Student: The target is bacterial ribosome hibernation promoting factor: MRTDVIGRNIEVTDAIRQHAESKTSKLPKFYDKIQCVTVTLSKADHHKTGDFKVELVVDVEHHDDFVSHVAGPDLYAAIDEAVQKATRQLTEFKERLKQDHHRPGSR

The starting binder is a nanobody: QLQLVESGGGLVQAGGSMRLSCAASRNIYKIKMGWHRQAPGKQRELVAKIRRDNTDYADSVKGRFTISRDNTKNTVYLQMNSLKVEDTAVYYCAARDLPFAEKYWGQGTQVTVSS

In silico complex, binder last:
């Protein structure tokens, strides 16, 4: 699985990239038909509330994307929270598929 | 800002075909676009999605529906073949342009498949 890490108004250091990749690498454990994950990081230089914003987009086969937004003063914590939100979205989606008895690939 | 206008819906007999159009107010080649539908009493669901040359479909329509794009007209199409009564729904065009931006939605177009 590939994770793209994109910075807007922020440098994506090796440490930031490794953290984002490490945390997002766990997402397939909750639902395995993920096509890609995109983490977009931004720093709002002119804003008084929250120094960082994180958007996490999980592109899933045969379904619309799952999107999470987090803002906060700690970039690493914001990434962690975004992954937690995505994990919940994937878990709830997988549970809905079991109730429908129609998973991707039929059965 | 991006504006989306759907057209092409209506009444069709089961087994028939119909093409929906979604005209955008600007170039859409790099924008992730899709068709969603909402049947009465059901949640809105993805039908098809397209970005650049990559397409993907919900299982329920794969092999029957085709999403395509005409970049010179800034228009996305949904060709629907072998229509079934269960395809009856309001069909929405949707677009996601920029990180952190909300998704853009059209107003919807009704498709009714009669037996």
């Amino acid at each position: 699985m590939r994770t793209d890490v994109i910075g807007r108004n922020i440098e994506v250091t090796d440490a930031i990239r490794q953290h984002a990749e490490s945390k997002t690498s766990k997402l397939p454990k909750f639902y395995d038909k993920i096509q890609c994950v995109t983490v977009t990081l931004s720093k709002a230089d002119h804003h008084k509330t929250g120094d960082f914003k994180v958007e996490l987009v999980v592109d899933v086969e045969h379904h619309d994307d799952f999107v999470s937004h987090v803002a906060g003063p700690d970039l690493y914590a914001a990434i962690d929270e975004a992954v937690q939100k995505a994990t919940r979205q994937l878990t709830e989606f997988k549970e809905r598929l079991k109730q429908d008895h129609h998973r991707p690939g039929s059965r | 800002q991006l504006q989306l206008v759907e057209s092409g819906g209506g009444l069709v007999q089961a087994g028939g075909s119909m093409r929906l159009s979604c005209a955008a107010s600007r170039n859409i080649y790099k924008i992730k676009m899709g068709w969603h539908r909402q049947a009465p009493g059901k949640q809105r669901e993805l039908v098809a999605k397209i970005r650049r040359d990559n397409t993907d479909y919900a299982d329920s329509v794969k092999g029957r529906f085709t999403i395509s794009r005409d970049n010179t007209k800034n228009t996305v199409y949904l060709q629907m073949n072998s229509l079934k009564v269960e395809d009856t729904a309001v069909y929405y065009c949707a677009a996601r342009d920029l990180p952190f931006a909300e998704k853009y939605w059209g107003q919807g177009t009704q498709v009714t498949v009669s037996s």

Where do they meet?

Tutor: On the target's strands and an adjoining loop, where acidic E55, D59, D64 and D65 lie near V57, H62 and H63. The structures, and the binding outcomes judged from them, are computed rather than measured. Numbering is sequential along each chain, with no antibody scheme. Changes always name binder residues, and their contact partners belong to the target.

Student: What happens with K49M and Y57Q? In CDR2, K49 forms salt bridges with target D59 and D65 and hydrogen bonds to the backbone of V60 and H63. Y57's backbone bonds to target H62.

Tutor: Computed binding goes down sharply, and the mutant has no reliable placement. Methionine lacks lysine's charge and hydrogen bond donors, a likely cause, though Y57Q may contribute.

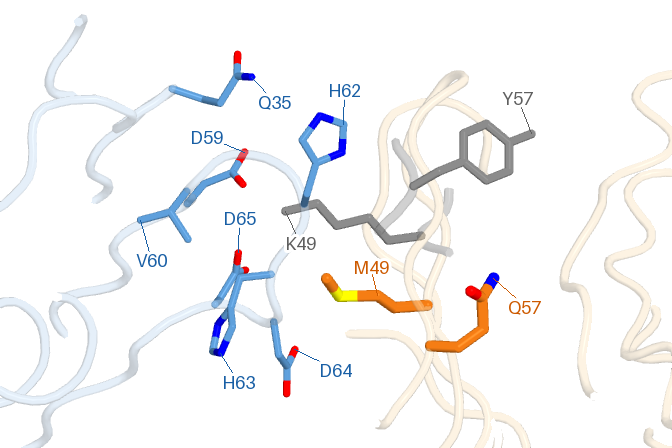
K49M and Y57Q near target D59, H62 and D65, with old side chains gray, new ones orange and target residues blue. Here and below, any dashes link polar atoms that lie close in one sampled model; the text goes by what most predictions agree on, which may be fewer bonds.

Student: How about K32R with K103V? K32 in CDR1 pairs with target D59 and D65, and K103 in CDR3 with D64.

Tutor: The pair is predicted to be damaging. R32 keeps the bridge to target D65 but loses D59, and V103 makes no lasting contact. Either lost charge pair could explain the decline.

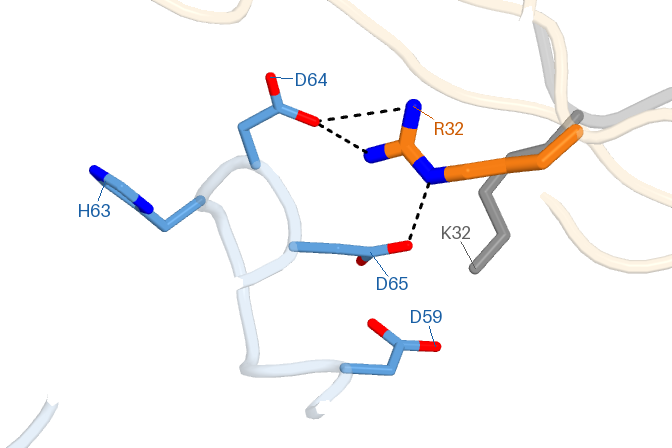
K32R beside target D59, H63, D64 and D65.

Student: And K49L with F100W? K49 holds those two target aspartates, while F100 in CDR3 rests against target T40, S42 and K53 through E55.

Tutor: This is predicted to be very damaging, with no trustworthy binding arrangement. Another uncharged residue at 49 suggests the same missing salt bridges, but the bulkier tryptophan could also interfere.

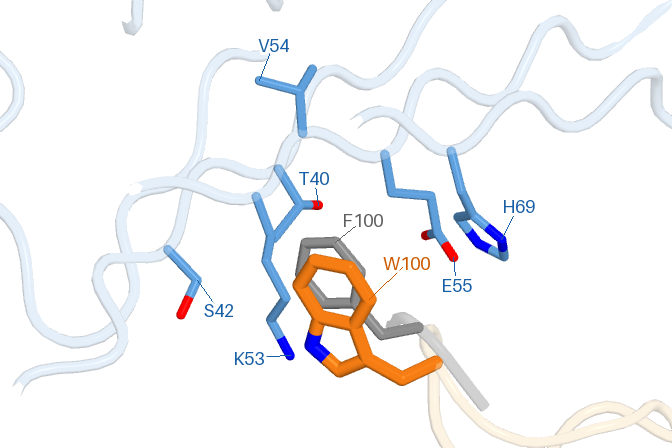
F100W laid onto the template's pose, near target T40, S42, K53 and E55.

Student: What about A58N and F100V? A58 in CDR2 only grazes target H62, whereas F100 has that broad strand contact.

Tutor: They are predicted to be tolerated, with binding about level, and the template stays. N58 still grazes H62, and V100 has no stable partner. Binder L98 now meets target V57, and R96 switches from target E55 to D65, which K49 releases. These adjustments may offset the missing ring.

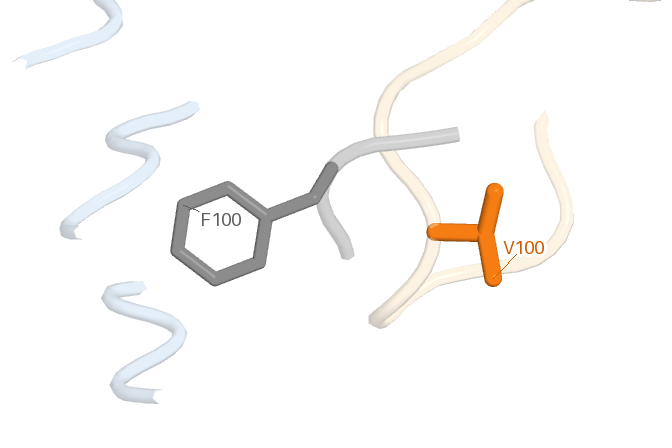
F100V, with the old binder laid onto the new pose.

Student: Suppose K32N comes with D56M. K32 bridges target D59 and D65, and D56 in CDR2 hydrogen bonds to both the backbone and side chain of target H62.

Tutor: Computed binding falls a long way, leaving no dependable pose. Asparagine has no charge and methionine is a poor hydrogen bond partner, so either change could remove an anchor.

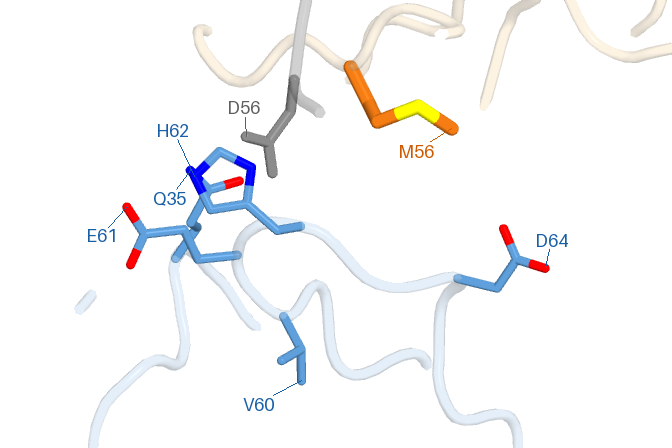
D56M near target Q35, E61 and H62.

Student: What do D56Q, A58G and R96Y do? D56 and A58 sit at target H62, while R96 in CDR3 pairs with E55 and touches V67.

Tutor: Together they are predicted to be severely damaging, and the binder's position becomes uncertain. Glutamine may be too long for the H62 bonds, tyrosine cannot form a salt bridge, and glycine may loosen the backbone. Their effects cannot be separated.

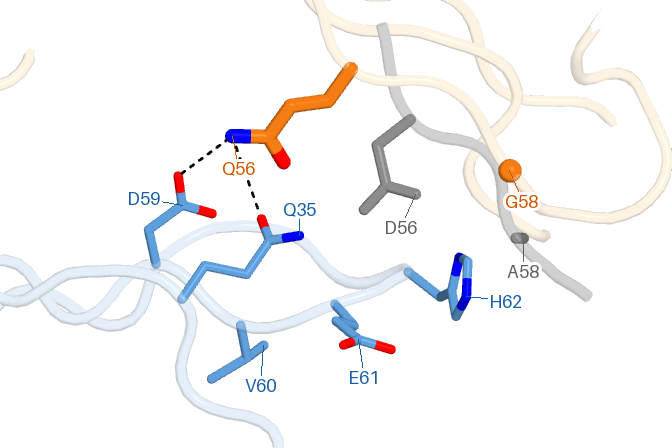
D56Q and A58G near target V60, E61 and H62.

Student: How about L98F and A101T? Neither CDR3 residue has a consistent target contact in the template.

Tutor: Computed binding goes up, and this mutant becomes the template. F98 lies against target I6, T38 and V57, with a backbone hydrogen bond to T40, while T101 touches T40 and E55. Binder R51 gains a bond to target T38, although P99 and F100 give up some contacts. The larger side chains probably cover the strands better, but neither earns the credit alone.

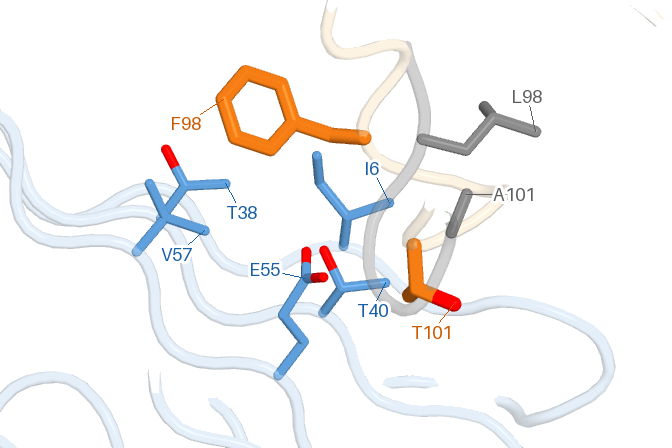
L98F and A101T near target I6, T38, T40, E55 and V57, with the old binder laid onto the new pose.

Student: What follows from K32H and A58R? K32 has its two aspartate partners, and A58 brushes target H62.

Tutor: A large drop in computed binding, with no convincing pose. Histidine is shorter than lysine and mostly neutral, so it probably cannot sustain both bridges. Arginine at 58 might also crowd the loop.

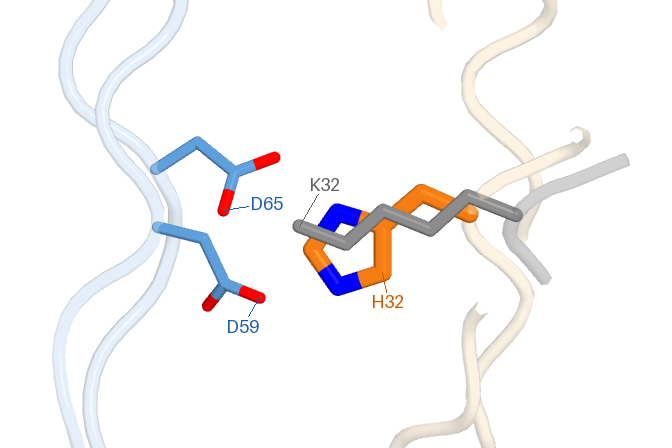
K32H beside target D59 and D65.

Student: And D56H with A58Y? In this template D56 touches target E61 as well as bonding to H62, with A58 close by.

Tutor: The prediction is strongly damaging, and no placement is reliable. Two rings may fit poorly where a small carboxylate accepts hydrogen bonds from the target loop.

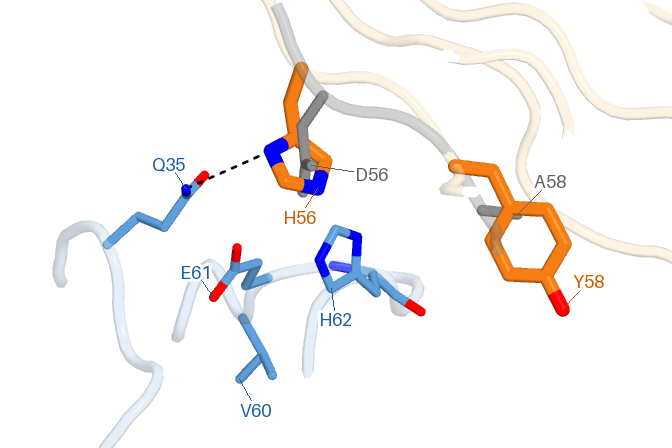
D56H and A58Y near target Q35, E61 and H62.

Student: What about K49R and R51F? K49 holds target D59 and the loop backbone. R51, also in CDR2, pairs with target D4 and bonds to T38.

Tutor: Computed binding goes down steeply, without a credible pose. Arginine keeps the charge at 49 but may not fit lysine's space. Phenylalanine also removes the polar chemistry at 51, so the cause stays open.

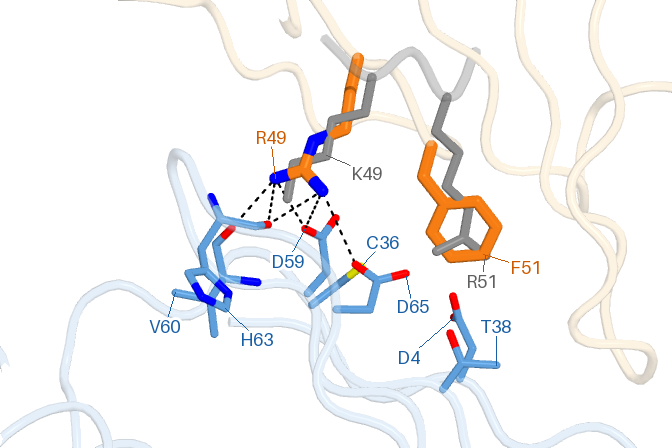
K49R and R51F near target D4, T38, D59 and D65.

Student: Consider R52G, F100R and T101A. R52 in CDR2 lies near target R2, F100 now leans on R8, and T101 touches T40 and E55.

Tutor: This combination is predicted to be advantageous, and all three changes enter the template. G52 has no steady partner, R100 lies against target R8 despite their like charges, and A101 keeps E55. Binder R96 adds a bridge to target D65, and P99 takes over the I6 contact from F98. Relieving repulsion at 52 may help, but new repulsion appears at 100, so the contacts explain this only partly.

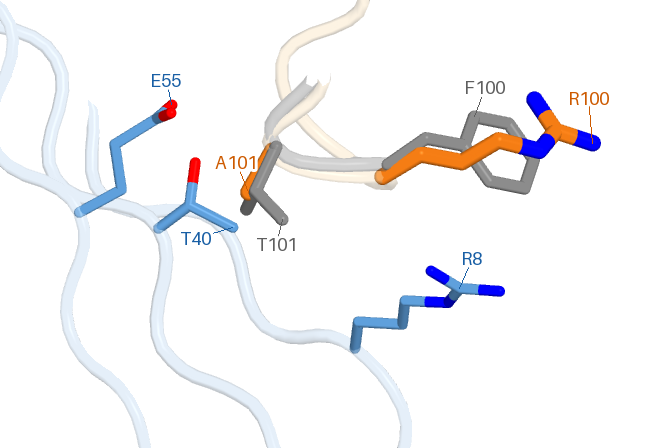
T101A and F100R near target R8, T40 and E55.

Student: How do R51G, Y57D and R96E fare? R51 engages target D4 and T38, Y57's backbone bonds to H62, and R96 bridges E55 and D65.

Tutor: They are predicted to be highly damaging, and the complex has no dependable geometry. Removing two positive charges and adding two negative ones probably sets the binder against this acidic surface.

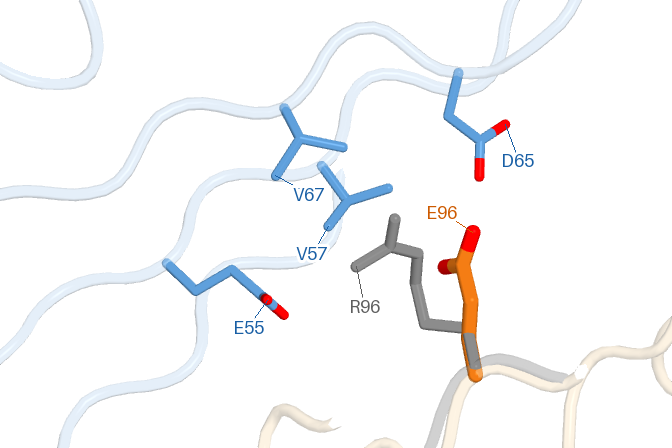
R96E laid onto the template's pose, near target E55, V57, D65 and V67.

Student: What of K32R with P99W? K32 bridges target D59 and D65, and P99 in CDR3 touches I6.

Tutor: Computed binding goes far down, and the pose shifts. W99 spreads across target K53 through E55 and H69 through A71. R32 reaches target T38 and V57 and keeps D65, but again loses D59, while F98 loses its T38 contact and backbone bond to T40. The broad tryptophan contact apparently cannot compensate for the disturbed ones.

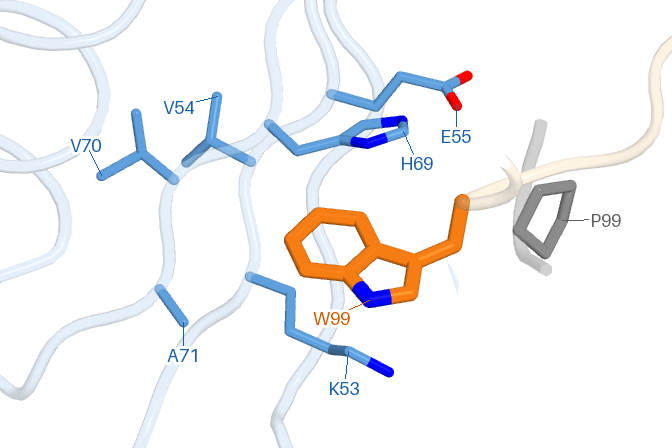
P99W near target K53, E55, H69 and A71, with the old binder laid onto the new pose.

Student: And I31F, K32L and F98L? I31 in CDR1 has no regular partner, K32 holds the aspartates, and F98 covers target T38 and V57.

Tutor: The predicted damage is large. F31 finds no partner either, and L98 keeps the contacts F98 makes. L32 only skims target D65, and binder R96 loses its bridge there too. The missing charge at 32 is the likeliest explanation, though it is not isolated.

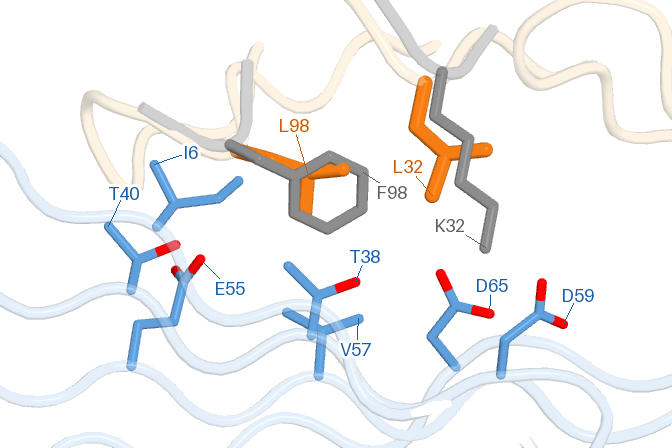
F98L and K32L near target T38, V57, D59 and D65.

Student: What happens with D56Y and R100K? D56 bonds to target H62 and touches Q35, while R100 sits against R8.

Tutor: Computed binding drops heavily, and the mutant cannot be placed with confidence. R100K preserves charge, so suspicion falls on the bulky tyrosine. Every replacement of D56 so far accompanies a large loss, always alongside other changes.

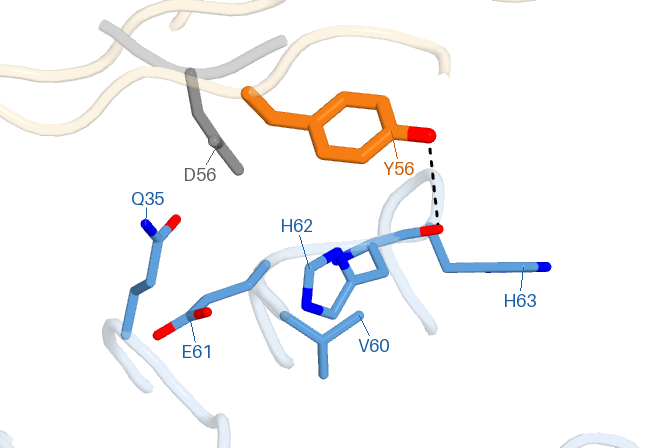
D56Y near target Q35, E61 and H62.

Student: How about K49H, R51H and A101D? K49 holds target D59, D65 and the loop backbone, R51 engages D4 and T38, and A101 touches E55.

Tutor: This mutant is predicted to be very damaging, with no settled pose. The histidines probably lack the reach and charge for those salt bridges, and D101 would put an acid beside target E55.

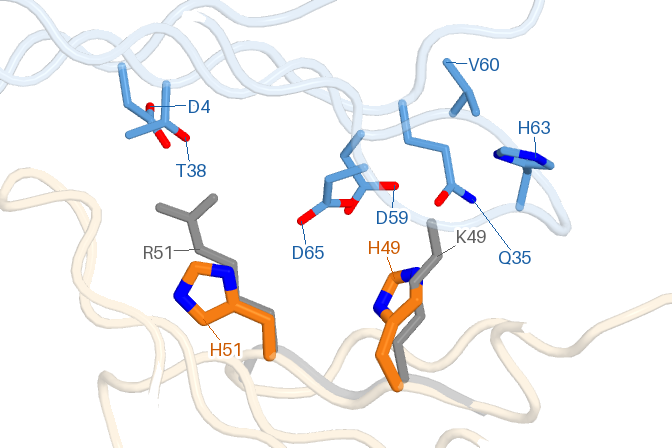
K49H and R51H laid onto the template's pose, near target D4, T38, D59 and D65.

Student: And P99L with A101T? P99 touches target I6, and A101 touches E55.

Tutor: Computed binding goes up, and both changes join the template. L99 rests against target R8, while T101 contacts T40 as well as E55. Modestly larger side chains may improve the fit, though their separate contributions are unknown.

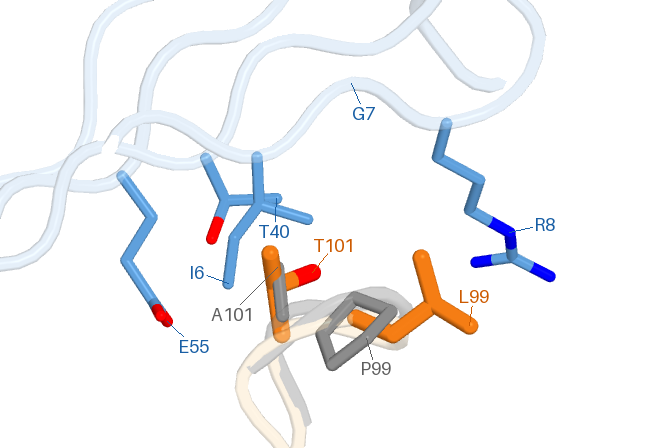
P99L and A101T near target I6, R8, T40 and E55.

Student: Which design comes out best overall?

Tutor: The one carrying R52G, L98F, P99L, F100R and A101T, with a confidently modelled interface and predicted binding far above the start: QLQLVESGGGLVQAGGSMRLSCAASRNIYKIKMGWHRQAPGKQRELVAKIRGDNTDYADSVKGRFTISRDNTKNTVYLQMNSLKVEDTAVYYCAARDFLRTEKYWGQGTQVTVSS

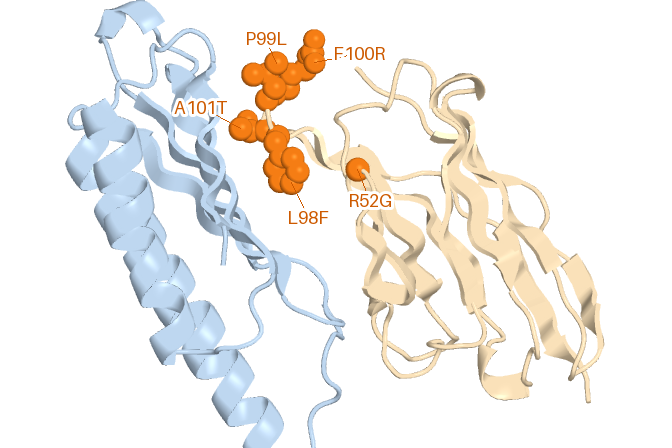
The whole final complex, with the target pale blue, the binder pale orange and side chains that differ from the start as orange spheres.

Student: What does this target want from a binder?

Tutor: The predictions favor well-placed positive charges facing its acids: lysines at binder 32 and 49 for target D59, D65 and the nearby backbone, R51 for target D4, and R96 for D65. They also favor a small hydrogen bond acceptor, aspartate, at binder 56 against target H62.

Across the strands, they favor moderate packing from CDR3, with F98 on target T38 and V57, L99 on R8, and T101 on T40 and E55. Alanine at 101 also appears in an improved mutant, position 100 accepts quite different side chains, and glycine at 52 avoids a like charge near target R2.

They disfavor removing the charged anchors, adding acids opposite the acidic patch, crowding target H62, or adding bulk that comes with a shifted pose. Even arginine in place of lysine at 32 or 49 appears only in mutants with lower computed binding. Since every mutant combines changes, these preferences for single positions remain inferences.